Interviewer: The binder covers a face of the iron donor protein CyaY from Myxococcota, made of strands with adjoining loops and a short helical stretch. It is a helical minibinder of 87 residues.

The target sequence is: MTLALDELTEVNIALPRPGWAAVAHRLDGTKSCYEARMDEADFDRVARDELRHLEDAFAEVDPDDVEVSSSDGVLRLDLRDGTKIVINSHRAARQIWMAAVSTAWHFDPAPVTGGSWKAPKNGDELRPTLARLIEQRIGLALAL

The starting binder is: GKDEFKELLKENYEEMQEIQDNGEDYEDRETYIRALEKLLEAAKNEKDKKLLREAIEAAKKEEDPEDVMNHFFAVLVILLEEEEEEQ

Modelled complex:
Amino acid sequence: MTLALDELTEVNIALPRPGWAAVAHRLDGTKSCYEARMDEADFDRVARDELRHLEDAFAEVDPDDVEVSSSDGVLRLDLRDGTKIVINSHRAARQIWMAAVSTAWHFDPAPVTGGSWKAPKNGDELRPTLARLIEQRIGLALAL
Amino acid sequence: GKDEFKELLKENYEEMQEIQDNGEDYEDRETYIRALEKLLEAAKNEKDKKLLREAIEAAKKEEDPEDVMNHFFAVLVILLEEEEEEQ
Repeated sequence: MTLALDELTEVNIALPRPGWAAVAHRLDGTKSCYEARMDEADFDRVARDELRHLEDAFAEVDPDDVEVSSSDGVLRLDLRDGTKIVINSHRAARQIWMAAVSTAWHFDPAPVTGGSWKAPKNGDELRPTLARLIEQRIGLALAL
Repeated sequence: GKDEFKELLKENYEEMQEIQDNGEDYEDRETYIRALEKLLEAAKNEKDKKLLREAIEAAKKEEDPEDVMNHFFAVLVILLEEEEEEQ
């Protein structure tokens, strides 16, 4: 497709770059109203604490069942069935995002929701959802 | 460069990090899906292609651009980790 090739040109090899800054910015009051009720520093702290909690929990799991690694706010889980789960902090949205297999979640911080990282879309909670996914995929029951 | 696929991964990863850290413009879902398709075209081995096909299938089921971005970023992370574990 000719348009897609134009988006891949030289200085714009970063595929998302051509025209992205000018296109469909959510500042029109949808996402961009910046419903950031939590200070950035507070969000960074609580998100970092949650990711560290998860990393610590998985570090106690047999790496043959679940291998965990983390870098720069991104937590990666490699399940023994080949499933990969990525969990990362999204500072601008004040959320933790998780993607696995065919499903993606974005969770609001526990202090804002009253006690758990919780998806505004459907009420899913981060820790039980992650535990359930792992149990469904490889039969391992975890207390997160 | 000497590894166009790896360079594409790095540049897209850095752009996505900017969006997540600084609240830069989101694109529409179709743009992120096309970005995945371009990565698939550039991928060299079947393992990477399989991952990208799965990510494209998952992203196409998402209605919100944010969820498509989520799948896109996840695949960048996975592929970059595999490249850094290279031989």

How does it sit, and how do we know?

Designer: Its fourth helix lies across the strands, while its first helix and the following loop meet the target around H90. All structures and outcomes here are computed, with nothing measured in a lab. Each round is compared with the parent sequence, the best design so far.

Interviewer: The first round pairs Y26M with R34K. Binder Y26 rests against target H90 and hydrogen-bonds to it, while binder R34 has no lasting contact. What happens?

Designer: Computed binding is about level. M26 lies against target W20 instead, and K34 stays out of contact. The binder resettles, its D67 reaching target A104 and its H71 bonding to the backbone of target A100, which may offset the loss.

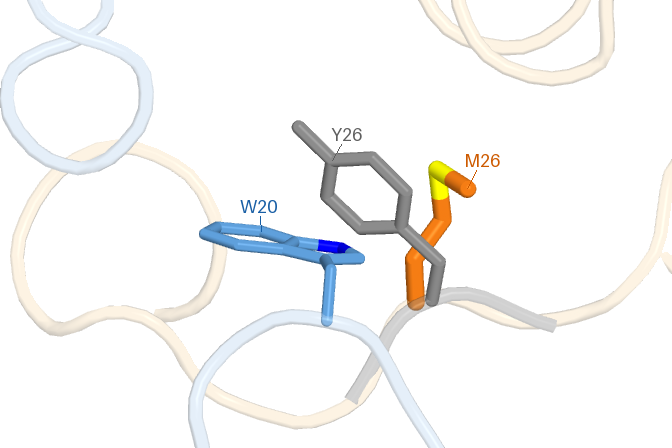
Y26M is shown with target W20, the old side chain in gray, the new one in orange and the target in blue. These views use one predicted model apiece and draw its polar contacts as dashes; only those that persist from model to model count as bonds in the text.

Interviewer: Next is E81I, in the fourth helix, where the glutamate forms a salt bridge with target R76.

Designer: It is predicted to impair binding severely. Isoleucine still leans on R76 in an altered pose, but it cannot pair with the positive charge, which is probably what this position needs.

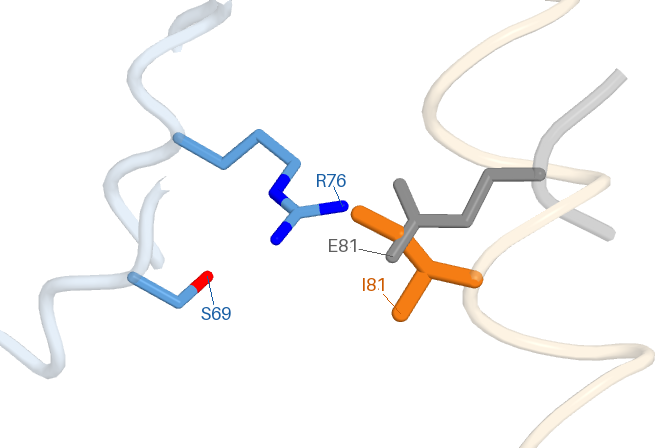
E81I is shown with target S69 and R76.

Interviewer: What about V77E? The valine sits against target V74, R76 and V86.

Designer: It scores about the same as the parent sequence. E77 still touches both valines and forms a salt bridge with R76, but binder F73 moves from target V74 and N88 to W97. The new charge pair may just balance that disturbance.

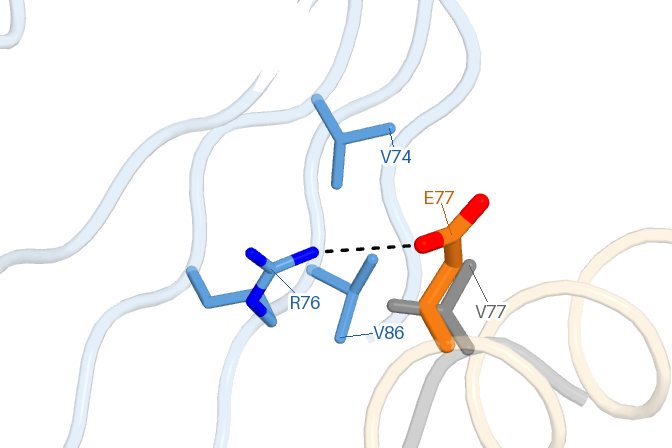
V77E is shown with target V74, R76 and V86.

Interviewer: Then comes N70K. This asparagine nestles against target W97 and A104 and hydrogen-bonds to the backbone of M98 and W105.

Designer: Computed binding goes down sharply, and the binder gets no reliable placement, so new contacts cannot be read. A short amide can both donate and accept hydrogen bonds along a strand's backbone. Lysine only donates, and is probably too long for the space.

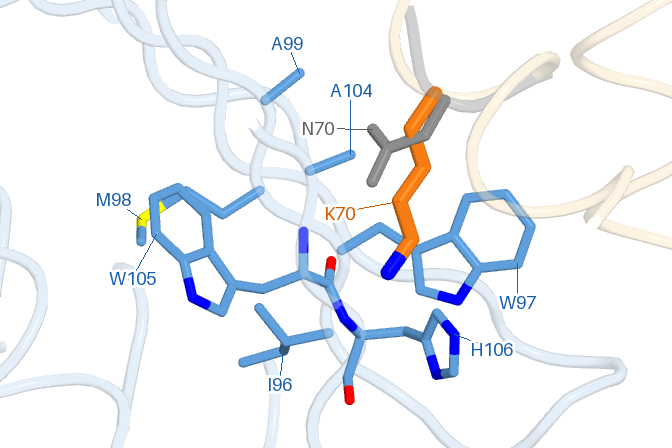
N70K is overlaid on the parent's pose, with target residues including W97, M98, A104 and W105.

Interviewer: And F73K, replacing a ring that lies on target V74 and N88?

Designer: That is a much poorer predicted binder. Lysine only grazes target N88 and H90, and as the binder moves, its Q20 loses a backbone hydrogen bond to target R91. A flexible, charged chain seems a poor substitute for a flat, nonpolar cover over V74.

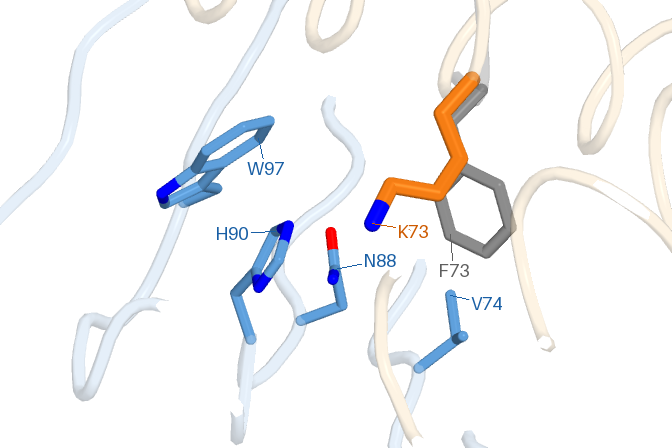
F73K is shown with target V74, N88, H90 and W97.

Interviewer: The neighboring position gets A74F. The alanine touches only target V86.

Designer: This is predicted to improve binding greatly, and it becomes the parent sequence. The ring reaches target K84, V86, A99, A100 and V101, and in the adjusted pose the backbone of binder Q20 bonds to target H90. Phenylalanine likely fills a largely hydrophobic patch that alanine leaves uncovered.

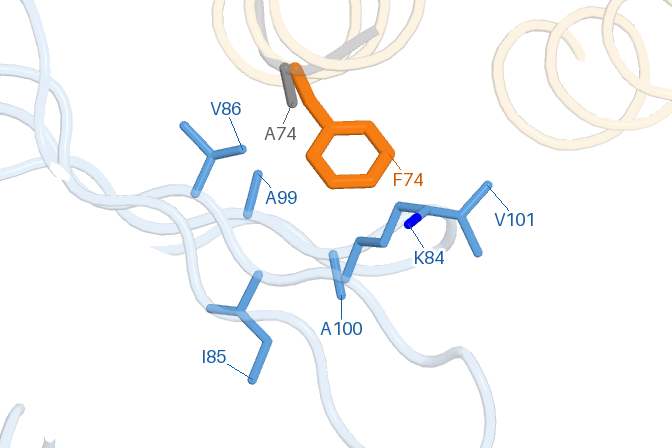
A74F is shown with target K84, V86, A99, A100 and V101.

Interviewer: Now L36M comes with H71I. Binder L36, in the second helix, has no regular target contact, while H71 lies against target S102, T103 and A104.

Designer: The pair scores below the parent sequence. M36 remains away from the target, and I71 only brushes V101 and A104 as the binder shifts. Histidine's polar ring may suit the serine and threonine better, though the two substitutions cannot be separated here.

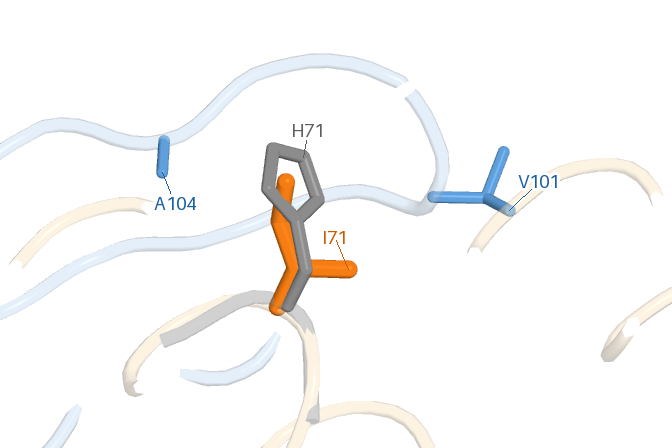
H71I is shown with target V101 and A104.

Interviewer: How does D21N fare? In the first helix, that aspartate has a salt bridge with target R91.

Designer: Predicted binding hardly changes. The pose adjusts, and asparagine keeps only a faint contact with R91. This bridge seems dispensable, perhaps because water competes for it at the edge of the interface.

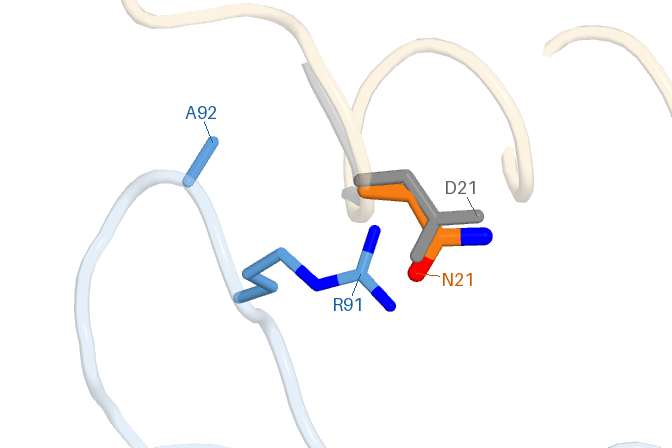
D21N is shown with target R91 and A92.

Interviewer: A42L changes a second-helix residue with no consistent target contact.

Designer: It is expected to bind about as well as the parent sequence. The binder moves, but leucine doesn't engage the target either, so its extra bulk apparently adds nothing to the interface.

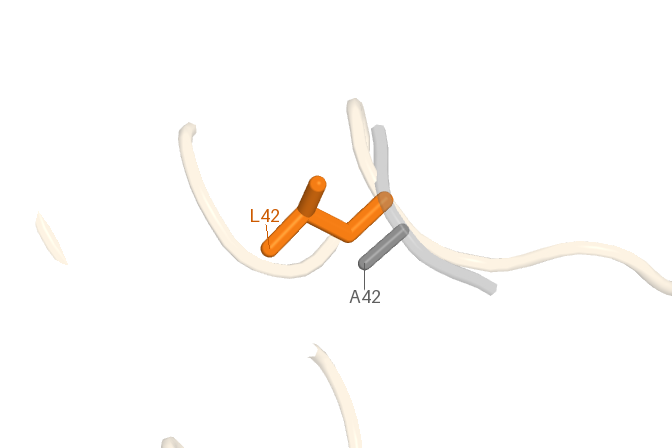
A42L is shown, with no target residue near enough to draw.

Interviewer: Position 73 returns with F73M, again replacing the ring on target V74 and N88.

Designer: Computed binding goes down. Methionine only skims those residues. In the shifted pose, binder I78 gains contact with target V86, but hydrogen bonds go from binder Q17 to the backbone of target D72 and from binder Q20's backbone to target H90. Taken with lysine, this suggests that the ring's shape matters as well as its nonpolar character.

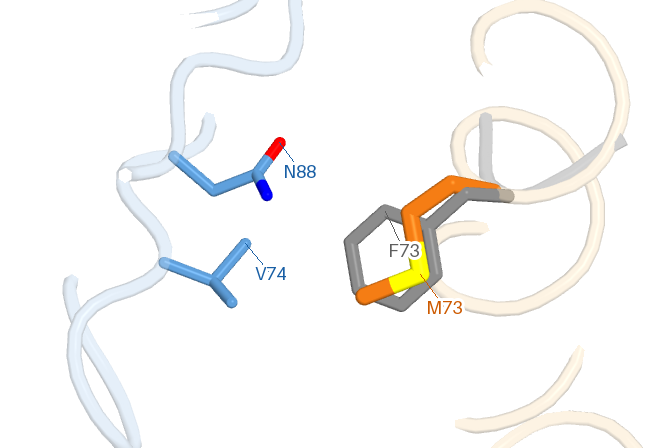
F73M is shown with target V74 and N88.

Interviewer: What of G23N, in the loop after the first helix? The glycine lightly touches target A92.

Designer: It is a poorer predicted binder. The pose changes, yet asparagine touches A92 just as lightly, so the contacts don't explain the drop. Possibly the loop relies on glycine's backbone freedom.

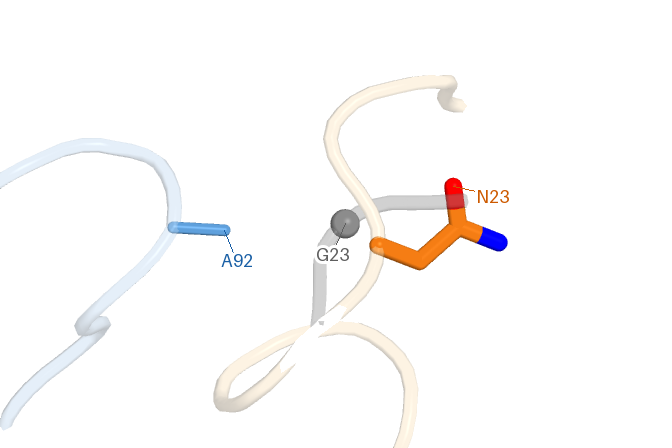
G23N is shown with target A92.

Interviewer: Next, Q17E alters a first-helix glutamine that hydrogen-bonds to the backbone of target D72.

Designer: It scores roughly level with the parent sequence. Glutamate puts a negative charge near D72, and binder Q20 loses its hydrogen bonds to target N88 and H90 as the binder shifts. That looks unfavorable, and the contacts don't show why it is tolerated.

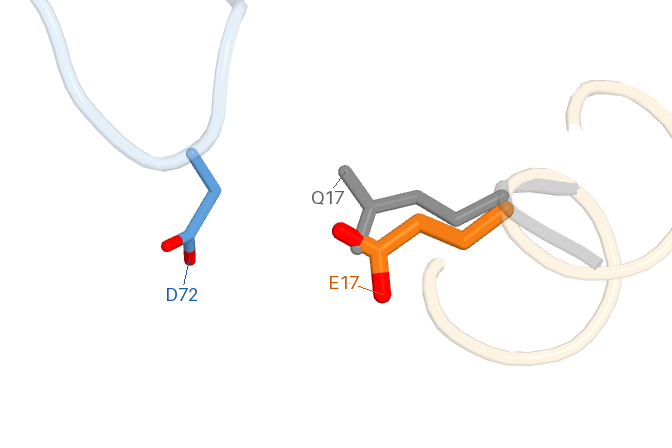
Q17E is shown with target D72.

Interviewer: E81I comes up again, now alongside F74. The glutamate lies against target R76 and pairs with its charge, but is also near the negative target D78.

Designer: It is again expected to be a far weaker binder, and this time no dependable pose emerges. Any relief from D78 appears small beside the lost salt bridge, even with F74 present.

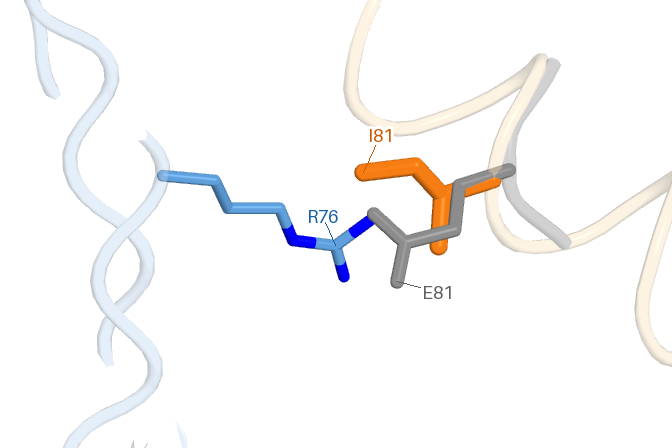
E81I is overlaid on the parent's pose, with target R76.

Interviewer: Then Q20S arrives with E86K. Binder Q20 hydrogen-bonds to target N88 and rests on H90, and its backbone bonds to H90, R91 and A92. Binder E86, near the chain's end, makes no stable contact.

Designer: Computed binding goes up, and both substitutions enter the parent sequence. Serine gives up the bonds to N88 and H90, but still rests on H90, keeps the backbone pairing with R91 and A92, and adds a side-chain bond to R91's backbone. The binder shifts, its E54 meeting target V101, its Q17 releasing target D72 and its E81 moving clear of target D78. K86 stays out of contact. A short hydroxyl may fit this spot well, but lysine also makes an acidic binder less negative, so neither gets sole credit.

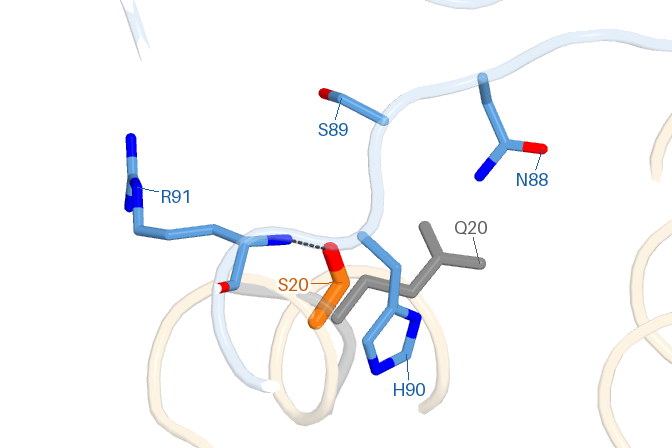
Q20S is shown with target N88, S89, H90 and R91.

Interviewer: D21N is repeated on this parent, where the aspartate still pairs with target R91.

Designer: Once more, predicted binding is essentially unchanged. N21 hydrogen-bonds to R91 through its own backbone, and binder Q17 regains its bond to the backbone of target D72. The charge here still looks optional.

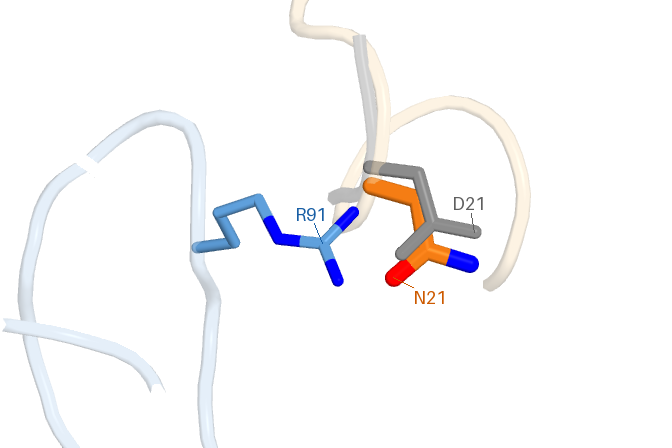
D21N is shown with target R91.

Interviewer: What about S20Q with H71I? Binder S20 touches target H90 and bonds to the backbone of R91 and A92, while binder H71 contacts target S102, T103 and A104.

Designer: Together they are predicted to impair binding. In a changed pose, glutamine recovers the bond to target N88 but lacks serine's side-chain bond to R91, and I71 again makes only glancing contact with target V101 and A104. Both rounds containing H71I decline, which casts suspicion on it, but it is never tested alone and the reversal at position 20 may contribute.

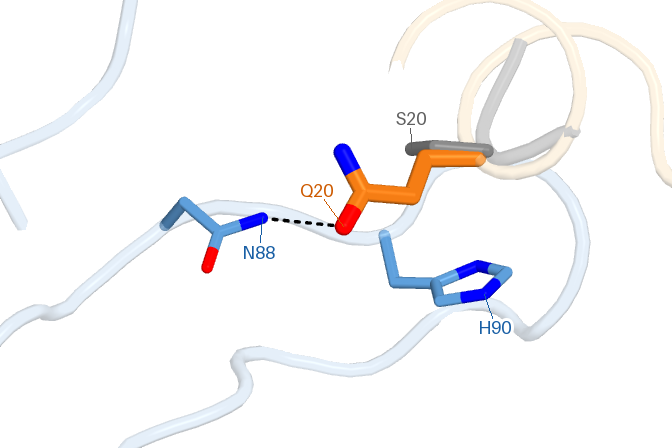
S20Q is shown with target N88 and H90.

Interviewer: And M69S, in the fourth helix, where methionine lies against target W97?

Designer: It scores far below the parent sequence. Serine scarcely reaches W97. Binder Y26 gains contact with that ring and binder N70 with target H106, but N70 loses its bond to the backbone of target W105. Binder E54 and D67 also lose touch with target V101 and A104, respectively. Methionine's long nonpolar chain probably both covers the tryptophan and steadies the neighboring contacts.

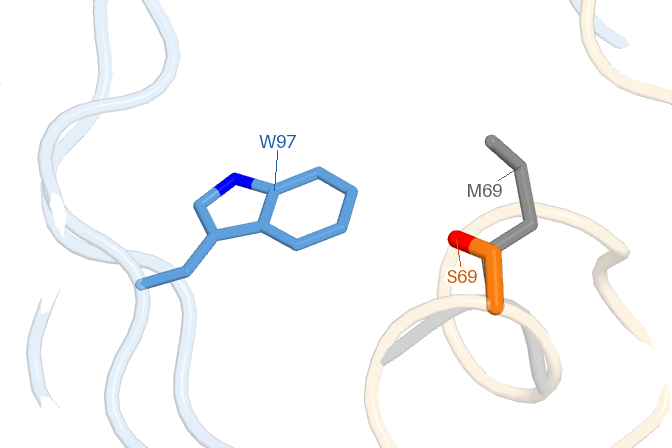
M69S is shown with target W97.

Interviewer: Which design comes out best overall?

Designer: The one carrying Q20S, A74F and E86K. It is expected to be a far stronger binder than the start, and its interface is predicted with confidence.

Its sequence is: GKDEFKELLKENYEEMQEISDNGEDYEDRETYIRALEKLLEAAKNEKDKKLLREAIEAAKKEEDPEDVMNHFFFVLVILLEEEEEKQ

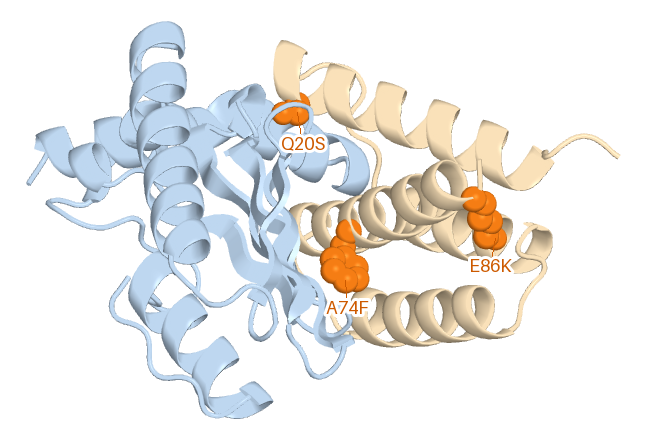
The final complex has the target in pale blue, the binder in pale orange and the side chains that differ from the start as orange spheres.

Interviewer: So what does this target want from a binder?

Designer: The predictions favor a helix that lays large nonpolar side chains across the strands: binder F74 over target V86 and A99 to V101, binder F73 over target V74, and binder M69 against target W97. Around them they favor well-matched polar groups, with an amide at binder position 70 for the backbone of target M98 and W105, and an acid at 81 for target R76.

With less certainty, they favor histidine at binder position 71, glycine at 23, and serine at 20 beside target H90 and R91, a gain seen only together with K86. Binder positions 17, 21, 26, 42 and 77 tolerate the substitutions tried, and adding or removing a salt bridge does not always matter. What the predictions suggest avoiding is lysine at 70 or 73, a flexible chain in place of the ring at 73, a small residue at 69 or 74, and a hydrophobic replacement for the charge at 81.